This site asks a binder to cover a small nonpolar patch while accommodating charges of both signs around it. The surface is mostly helical, with leucine, proline, alanine and an exposed tyrosine lying among acidic and basic side chains. It belongs to a probable redox protein of the C_GCAxxG_C_C family from Mangrovibacterium. All structures and outcomes here are model predictions, and none has been checked by experiment.

Target sequence: MNRTDKALACFENFNCCQAVLTAFNKEIGLTEAYCLKLGAGFGGGMNCGETCGAVTGAYMVLGLSKAYATPTPESKIKMKEDTLHFNRLFREKQGSLLCKELLGVNVSLPEGRAFAQENYLFETRCPHFIASACRILDQLLDAQKKGA

Starting binder, a 93-residue minibinder: DDEEEEKKKILEKFEKYLQAALKIFKFAKKNNDDKKGIIYDPEYYKELGDLLLRLYINKAKKKFGGKSGKLVKKIRKIKKKFIEEAEKIEKEN

Computed backbone of the complex, before any changes:
Amino acid sequence: MNRTDKALACFENFNCCQAVLTAFNKEIGLTEAYCLKLGAGFGGGMNCGETCGAVTGAYMVLGLSKAYATPTPESKIKMKEDTLHFNRLFREKQGSLLCKELLGVNVSLPEGRAFAQENYLFETRCPHFIASACRILDQLLDAQKKGA
Amino acid sequence: DDEEEEKKKILEKFEKYLQAALKIFKFAKKNNDDKKGIIYDPEYYKELGDLLLRLYINKAKKKFGGKSGKLVKKIRKIKKKFIEEAEKIEKEN
């Protein structure tokens, strides 16, 4: 089962941050259970319609895969560059980083959640966000290995 | 029986989500409106068909194993119909 398929299976019961983190659990050295705990608070754009959980999950995958604990100028620059590169690629495909903009409604508000549920936005839109995040992460992590 | 009812529910959900996607696709084409973050892109909806197809095939195989064959065929047929309908919408003036 490929990366995206694993993430989408997880997304059926968990949020998109948990889905992306769990799909990369082996690469970041965490159990699936720990990934689920770590990502639990990031659904619905951190429950305020802000940054998409697939995006915040991707940031955590990037940070954990680097294994840098010592803040050097070089490591800070590399992490910033990877994050900006992810953001550029994700915006090019999806048009925004924000849950409320990606869905067209703020699901942290009762009306926005009801609209999203009634119109199946989580089932018809969020798979694209998760797929993009997984694909971009695979690209960035593979480039990193080759450049190391 | 309970197994056949579960298979029926899987098919109904798959078809329901794809029909919802077709409504969104048709709306996006007719309006070409970026205000709600809905993008008119035919490849976007073809990709959704592929993503959901794989998700639902994997669900069928995981839940029913060797008894999943007929269900998998029905899932593929529904996805094929979805793609044909999306292409028809793409070609409408």
């Amino acid at each position: 089962m490929n990366r995206t398929d694993k993430a989408l299976a997880c997304f059926e019961n968990f949020n998109c941050c948990q889905a992306v983190l769990t799909a990369f659990n082996k690469e970041i050295g965490l159990t699936e259970a720990y990934c689920l705990k770590l990502g639990a608070g990031f659904g619905g754009g951190m429950n305020c319609g802000e940054t998409c959980g697939a995006v915040t999950g991707a940031y955590m995958v990037l940070g954990l895969s680097k294994a840098y604990a010592t803040p050097t100028p070089e490591s800070k620059i590399k992490m910033k560059e990877d994050t900006l590169h992810f953001n550029r690629l994700f915006r090019e495909k999806q048009g925004s980083l924000l849950c409320k903009e990606l869905l067209g409604v703020n699901v942290s508000l009762p009306e926005g959640r009801a609209f999203a549920q009634e119109n199946y936005l989580f089932e018809t839109r969020c798979p694209h966000f998760i797929a993009s995040a997984c694909r971009i992460l695979d690209q960035l992590l593979d480039a990193q290995k080759k450049g190391a | 029986d309970d197994e056949e009812e579960e298979k029926k529910k899987i098919l109904e959900k798959f078809e329901k989500y794809l029909q919802a996607a077709l409504k969104i696709f048709k709306f996006a084409k007719k309006n070409n409106d970026d205000k709600k973050g809905i993008i008119y892109d035919p490849e976007y909806y073809k990709e959704l068909g592929d993503l959901l197809l794989r998700l639902y095939i994997n669900k069928a195989k995981k839940k029913f194993g060797g008894k999943s064959g007929k269900l998998v065929k029905k899932i593929r047929k529904i996805k094929k119909k979805f793609i044909e309908e999306a292409e028809k919408i793409e070609k409408e003036n």

At the start, the binder's first helix rests on the target's Y120, E123 and T124. Its second helix runs across the target's L8, P127, H128 and A131, with salt bridges to D5, E12 and R135, and the loop between the helices reaches the target's R125. Each mutant is compared with the baseline, the best design up to that point.

## Mutant 1: position 47

Swapping E to R at position 47 is predicted to be very harmful. In the baseline, this glutamate on the second helix forms a salt bridge with the target's R135. The mutant cannot be placed on the target with confidence, probably because arginine brings a positive charge to an already basic area.

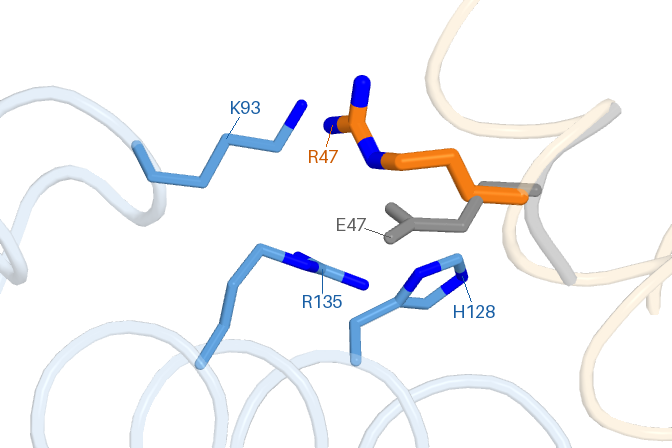
E to R at position 47, overlaid on the baseline pose near the target's K93, H128 and R135, with the old side chain gray, the new one orange and target residues blue. The close-ups each come from a single predicted structure, whose polar contacts are dashed; the text counts only contacts that most of the models share.

## Mutant 2: position 59

With K to G at position 59, the predicted effect is neutral, and the baseline stays. The lysine, farther along the second helix, lies against the target's E12 and pairs with its charge. Glycine makes no lasting contact, while the binder's E47 picks up packing on the target's H128. The E12 salt bridge appears dispensable here, as exposed ion pairs often are.

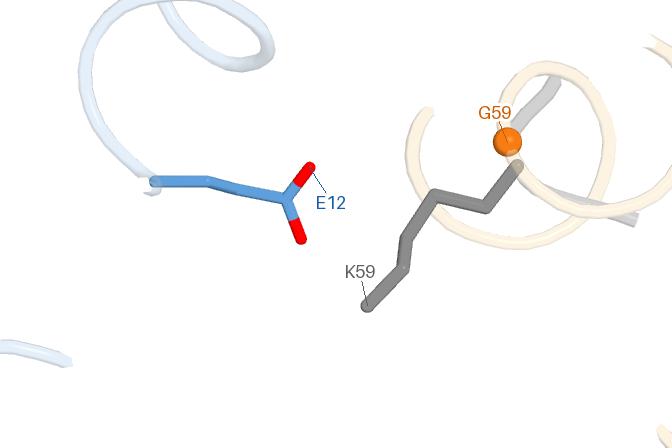
K to G at position 59, beside the target's E12.

## Mutant 3: position 51

The swap of L to A at position 51 scores far below the baseline. This leucine sits midway along the second helix and fills the nonpolar patch formed by the target's L8, P127 and A131. With alanine there is no reliable model of the complex. A methyl group is presumably too short to cover the patch.

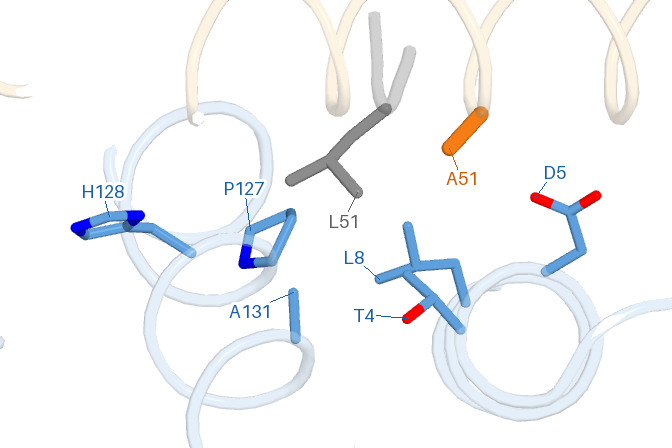
L to A at position 51, with the target's L8, P127, H128 and A131.

## Mutant 4: position 16

Changing K to R at position 16, on the first helix, is predicted to diminish binding. Both side chains lie against the target's Y120 and carry the same charge, and the mutant adds packing between the binder's E47 and the target's H128. These contacts do not explain the decline.

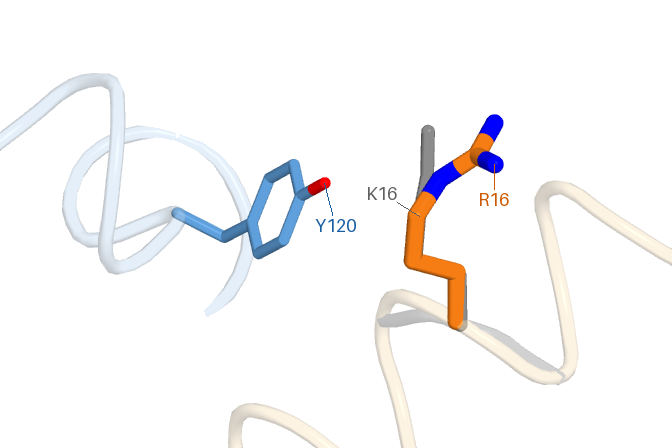
K to R at position 16, next to the target's Y120.

## Mutant 5: position 59

The predicted effect of K to Y at position 59 is negative. Tyrosine gives up the salt bridge to the target's E12 and finds no stable partner. Elsewhere, the binder's Y44 loses its hydrogen bond to the target's Q94, and the binder's E47 gains contact with H128. Since glycine loses the same bridge harmlessly, the cost may come from accommodating a bulky ring.

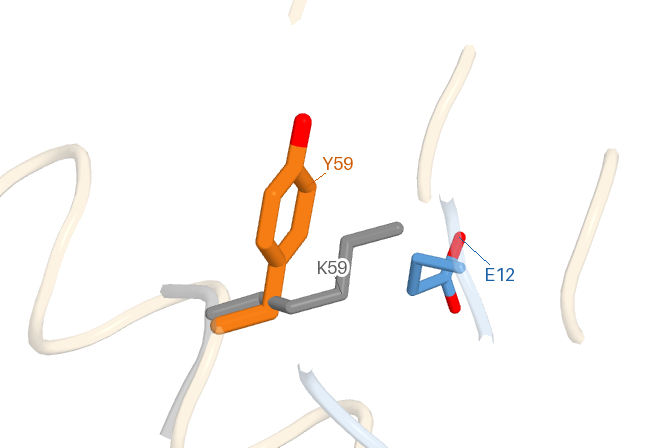
K to Y at position 59, beside the target's E12.

## Mutant 6: position 38

Swapping I to V at position 38 is predicted to be helpful, and this mutant becomes the baseline. Either residue, in the connecting loop, only grazes the target's R125. The differences lie nearby: the binder's I39 now packs against R125 and its E47 against the target's H128, while its Y44 lets go of the target's Q94. Removing a methyl group may let the loop settle differently.

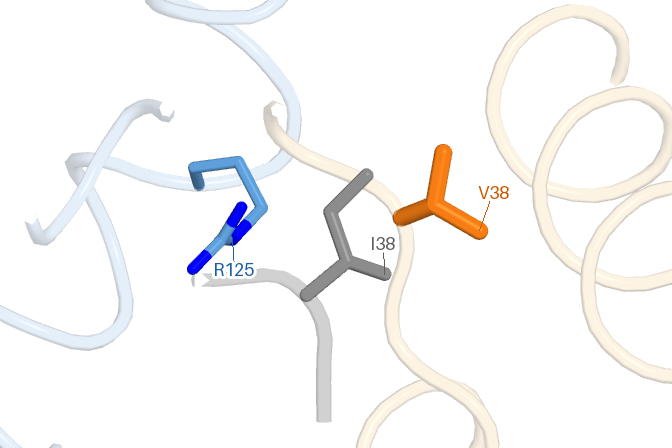
I to V at position 38, near the target's R125.

## Mutant 7: position 48

The swap of L to V at position 48 scores above the baseline and is carried forward. Leucine, on the second helix, touches the target's T124, P127 and H128, whereas valine touches only T124.

Around it, the interface rearranges. The binder's I24 gains packing on the target's R125, its D41 forms a salt bridge with the target's K93, and its Y44 hydrogen-bonds to the backbone of T124. In exchange, the binder's I39 leaves R125, and Y44 drops hydrogen bonds with R125 and H128. The shorter side chain plausibly lets the binder seat itself in a way that suits its neighbors.

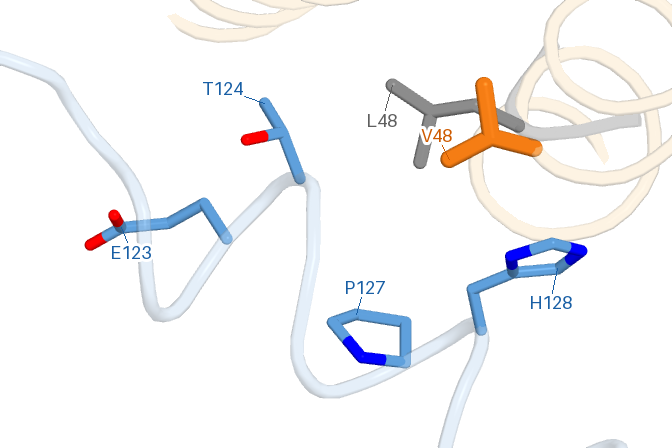
L to V at position 48, with the target's E123, T124, P127 and H128.

## Mutant 8: positions 39 and 48

Together, I to W at position 39 and V to N at position 48 are predicted to diminish binding sharply. In the baseline, the loop isoleucine rests on the target's G95 and the valine on its T124. The mutant has no dependable pose. Tryptophan could crowd the loop, or asparagine could be too polar for its setting, but the two effects cannot be separated.

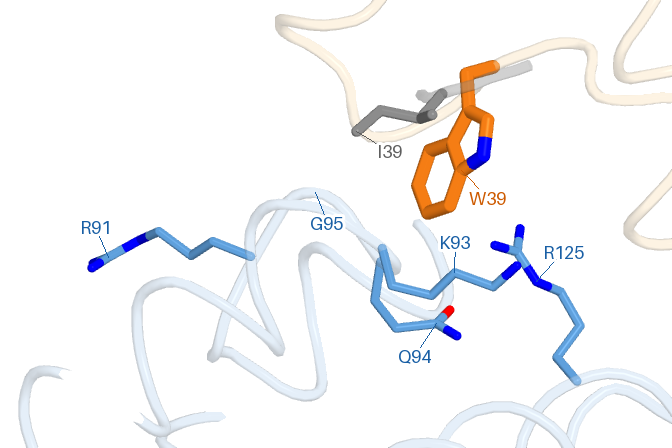
I to W at position 39, near the target's K93, Q94, G95 and R125.

## Mutant 9: positions 58 and 59

Combining N to Q at position 58 with K to M at position 59 has a strongly negative predicted effect. The asparagine brushes the target's D5, and glutamine brushes both D5 and M1. Methionine loses lysine's contact with the target's E12. Farther away, the binder's E47 loses the salt bridge it makes with the target's K93 in this baseline, and its L51 comes off A131. This mutant alone cannot show which swap is responsible.

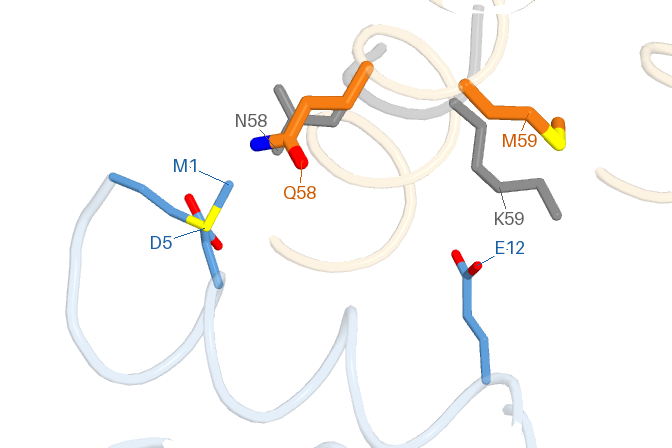
N to Q at position 58 and K to M at position 59, with the target's M1, D5 and E12.

## Mutant 10: position 79

Swapping K to Y at position 79 is predicted to be very harmful. Neither residue, on the third helix, keeps any contact with the target. Even so, the binder's I24, D41 and Y44 lose their respective links to the target's R125, K93 and T124 backbone. The effect is presumably indirect, perhaps through the packing of the binder's own helices.

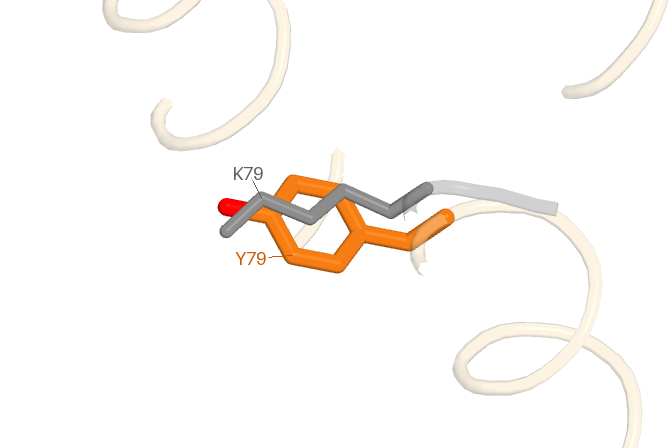
K to Y at position 79, with no target residue close enough to be drawn.

## Mutant 11: position 51

Made on the current baseline, L to A at position 51 scores far lower. Leucine still covers the target's L8, P127 and A131, and alanine again leaves the binder without a credible placement. The contacts gained since the start apparently cannot replace this nonpolar anchor.

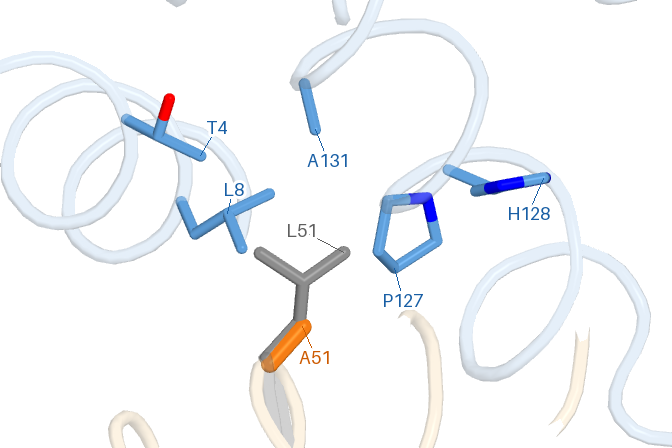
L to A at position 51, overlaid on the baseline pose with the target's L8, P127, H128 and A131.

## Mutant 12: position 54

The swap of R to P at position 54 is predicted to diminish binding greatly. Arginine packs against the target's D5 and forms a salt bridge with it, while proline keeps only the packing. Proline also lacks the backbone NH that a helix needs, so it may distort the second helix.

Consistent with that, the binder's D41 and E47 both lose the target's K93, and its Y44 trades the target's T124 backbone for Q94. New packing by the binder's L51 on H128 and L55 on A9 does not compensate.

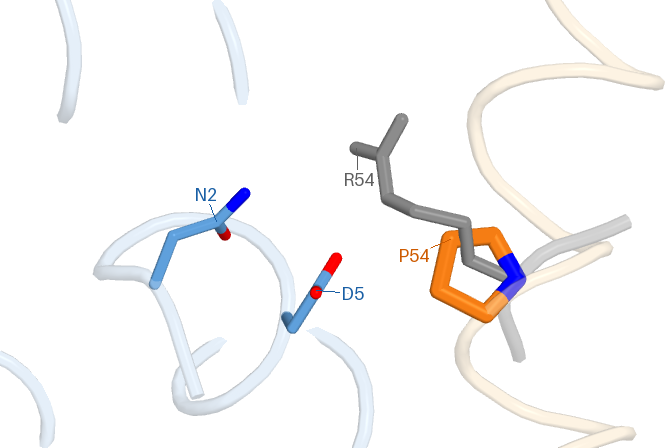
R to P at position 54, near the target's N2 and D5.

## Mutant 13: position 59

On its own, K to M at position 59 scores far below the baseline. Contact with the target's E12 disappears, and the binder's V48 slips off the target's T124. This swap could therefore account for mutant 9 without the change at position 58. Glycine was tolerated on an earlier baseline, so the lost bridge is an incomplete explanation. A large uncharged side chain may be unwelcome here, which would also fit tyrosine.

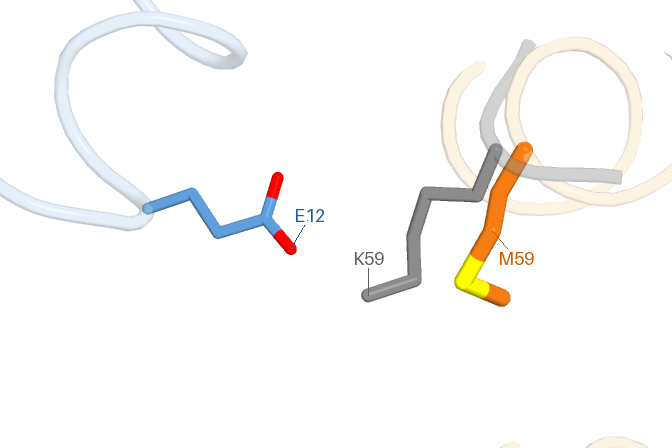
K to M at position 59, beside the target's E12.

## Mutant 14: position 24

For I to L at position 24, the predicted effect is strongly negative. Both isomers pack from the first helix onto the target's L121 and R125. However, the binder's D41 loses the target's K93, its Y44 switches from the T124 backbone to R125, and its R54 approaches the like charge of the target's R135. The binder's V48 also gains contact with H128. The different branching seems to shift the whole interface.

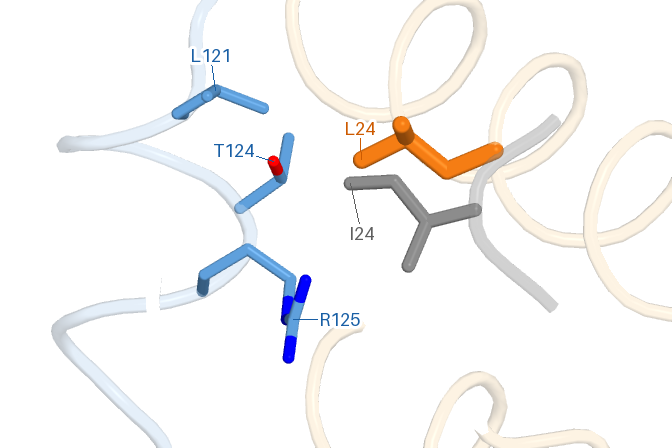
I to L at position 24, with the target's L121, T124 and R125.

## Mutant 15: position 52

Changing L to F at position 52 is predicted to be very harmful. This second-helix leucine makes only glancing contact with the target's E123, yet phenylalanine leaves the model unable to settle on a pose. There may be no room for a ring, either against the target or between the binder's helices.

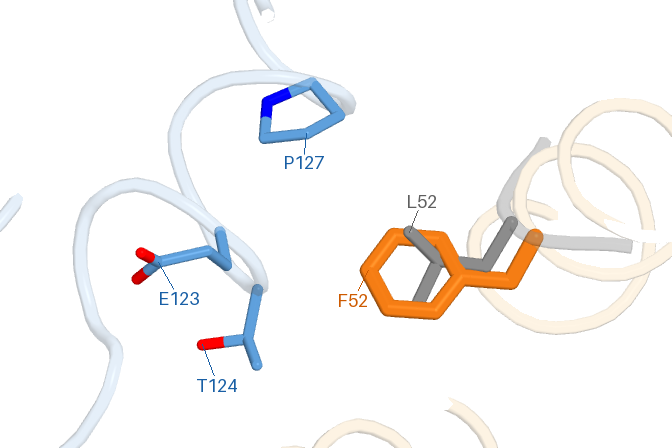
L to F at position 52, near the target's E123, T124 and P127.

## Mutant 16: positions 37 and 39

Together, G to K at position 37 and I to N at position 39 are predicted to boost binding, and both enter the baseline. Glycine skims the target's E101, while lysine has no persistent partner. Isoleucine rests only on the target's G95, whereas asparagine packs on Q94 and G95 and hydrogen-bonds to the backbone of K93 and Q94. The binder's D41 also gains packing on K93.

A small amide suits exposed backbone, so asparagine is a plausible source of the gain, but neither swap is tested alone.

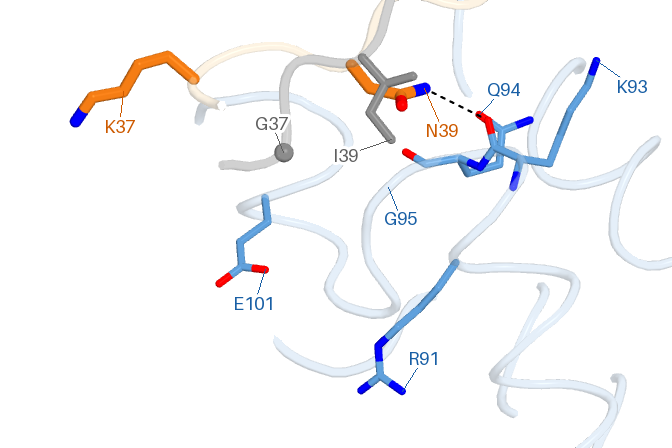
G to K at position 37 and I to N at position 39, with the target's K93, Q94, G95 and E101.

## Mutant 17: position 44

The swap of Y to F at position 44 scores far below the baseline. Tyrosine, early in the second helix, packs on the target's R125 and H128 and hydrogen-bonds to the backbone of T124. Phenylalanine keeps the packing and adds the target's F129, but loses that bond.

The binder's I24 also leaves R125, its N39 leaves Q94, and its R54 nears the target's R135. Added packing by the binder's E47 on H128 and L51 on P127 does not offset this. The hydroxyl appears to help hold the interface in register.

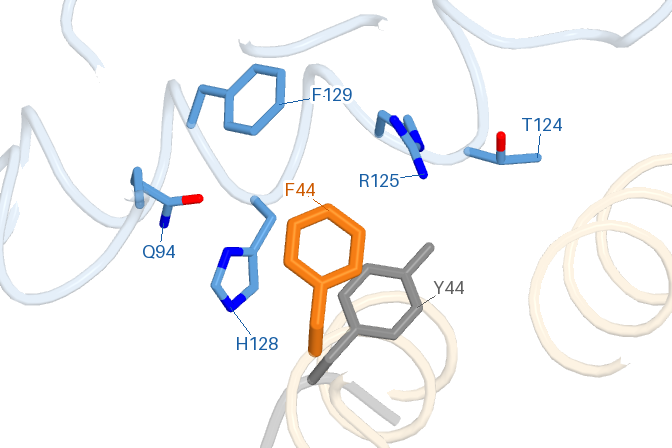
Y to F at position 44, with the target's T124, R125, H128 and F129.

## What the target wants

The best design is mutant 16, which carries G to K at position 37, I to V at 38, I to N at 39 and L to V at 48. It scores far above the starting binder, and its interface is predicted with confidence.

Final sequence: DDEEEEKKKILEKFEKYLQAALKIFKFAKKNNDDKKKVNYDPEYYKEVGDLLLRLYINKAKKKFGGKSGKLVKKIRKIKKKFIEEAEKIEKEN

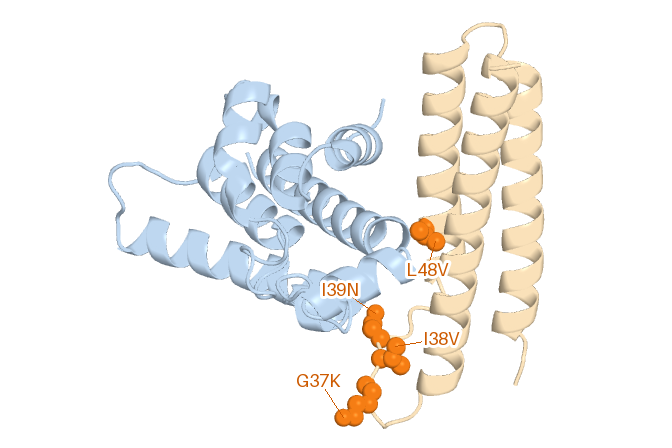
The final complex, with the target pale blue, the binder pale orange and the side chains that differ from the start shown as orange spheres.

The predictions favor a nonpolar anchor and a hydrogen-bonding ring on the binder's second helix: leucine at 51 over the target's L8 and A131, and tyrosine at 44 against R125 and H128, bonded to the T124 backbone. Valine is preferred to leucine at binder positions 38 and 48. On the first helix, the binder's K16, Y17, A20 and A21 cover the target's Y120, E123 and T124, and isoleucine at 24 meets R125.

Around this core, the predictions favor complementary polar groups. The binder's D41 and E47 face the target's K93, its R54 faces D5, and its K59 faces E12, although that last bridge is dispensable in the starting design. Asparagine at 39, introduced together with lysine at 37, engages the backbone of the target's K93 and Q94.

The predictions argue against positive charge at binder position 47, alanine at 51, phenylalanine at 44 or 52, proline at 54, and tyrosine or methionine at 59. They also disfavor arginine at 16, leucine at 24 and tyrosine at 79, so even conservative or distant swaps need checking against the whole interface.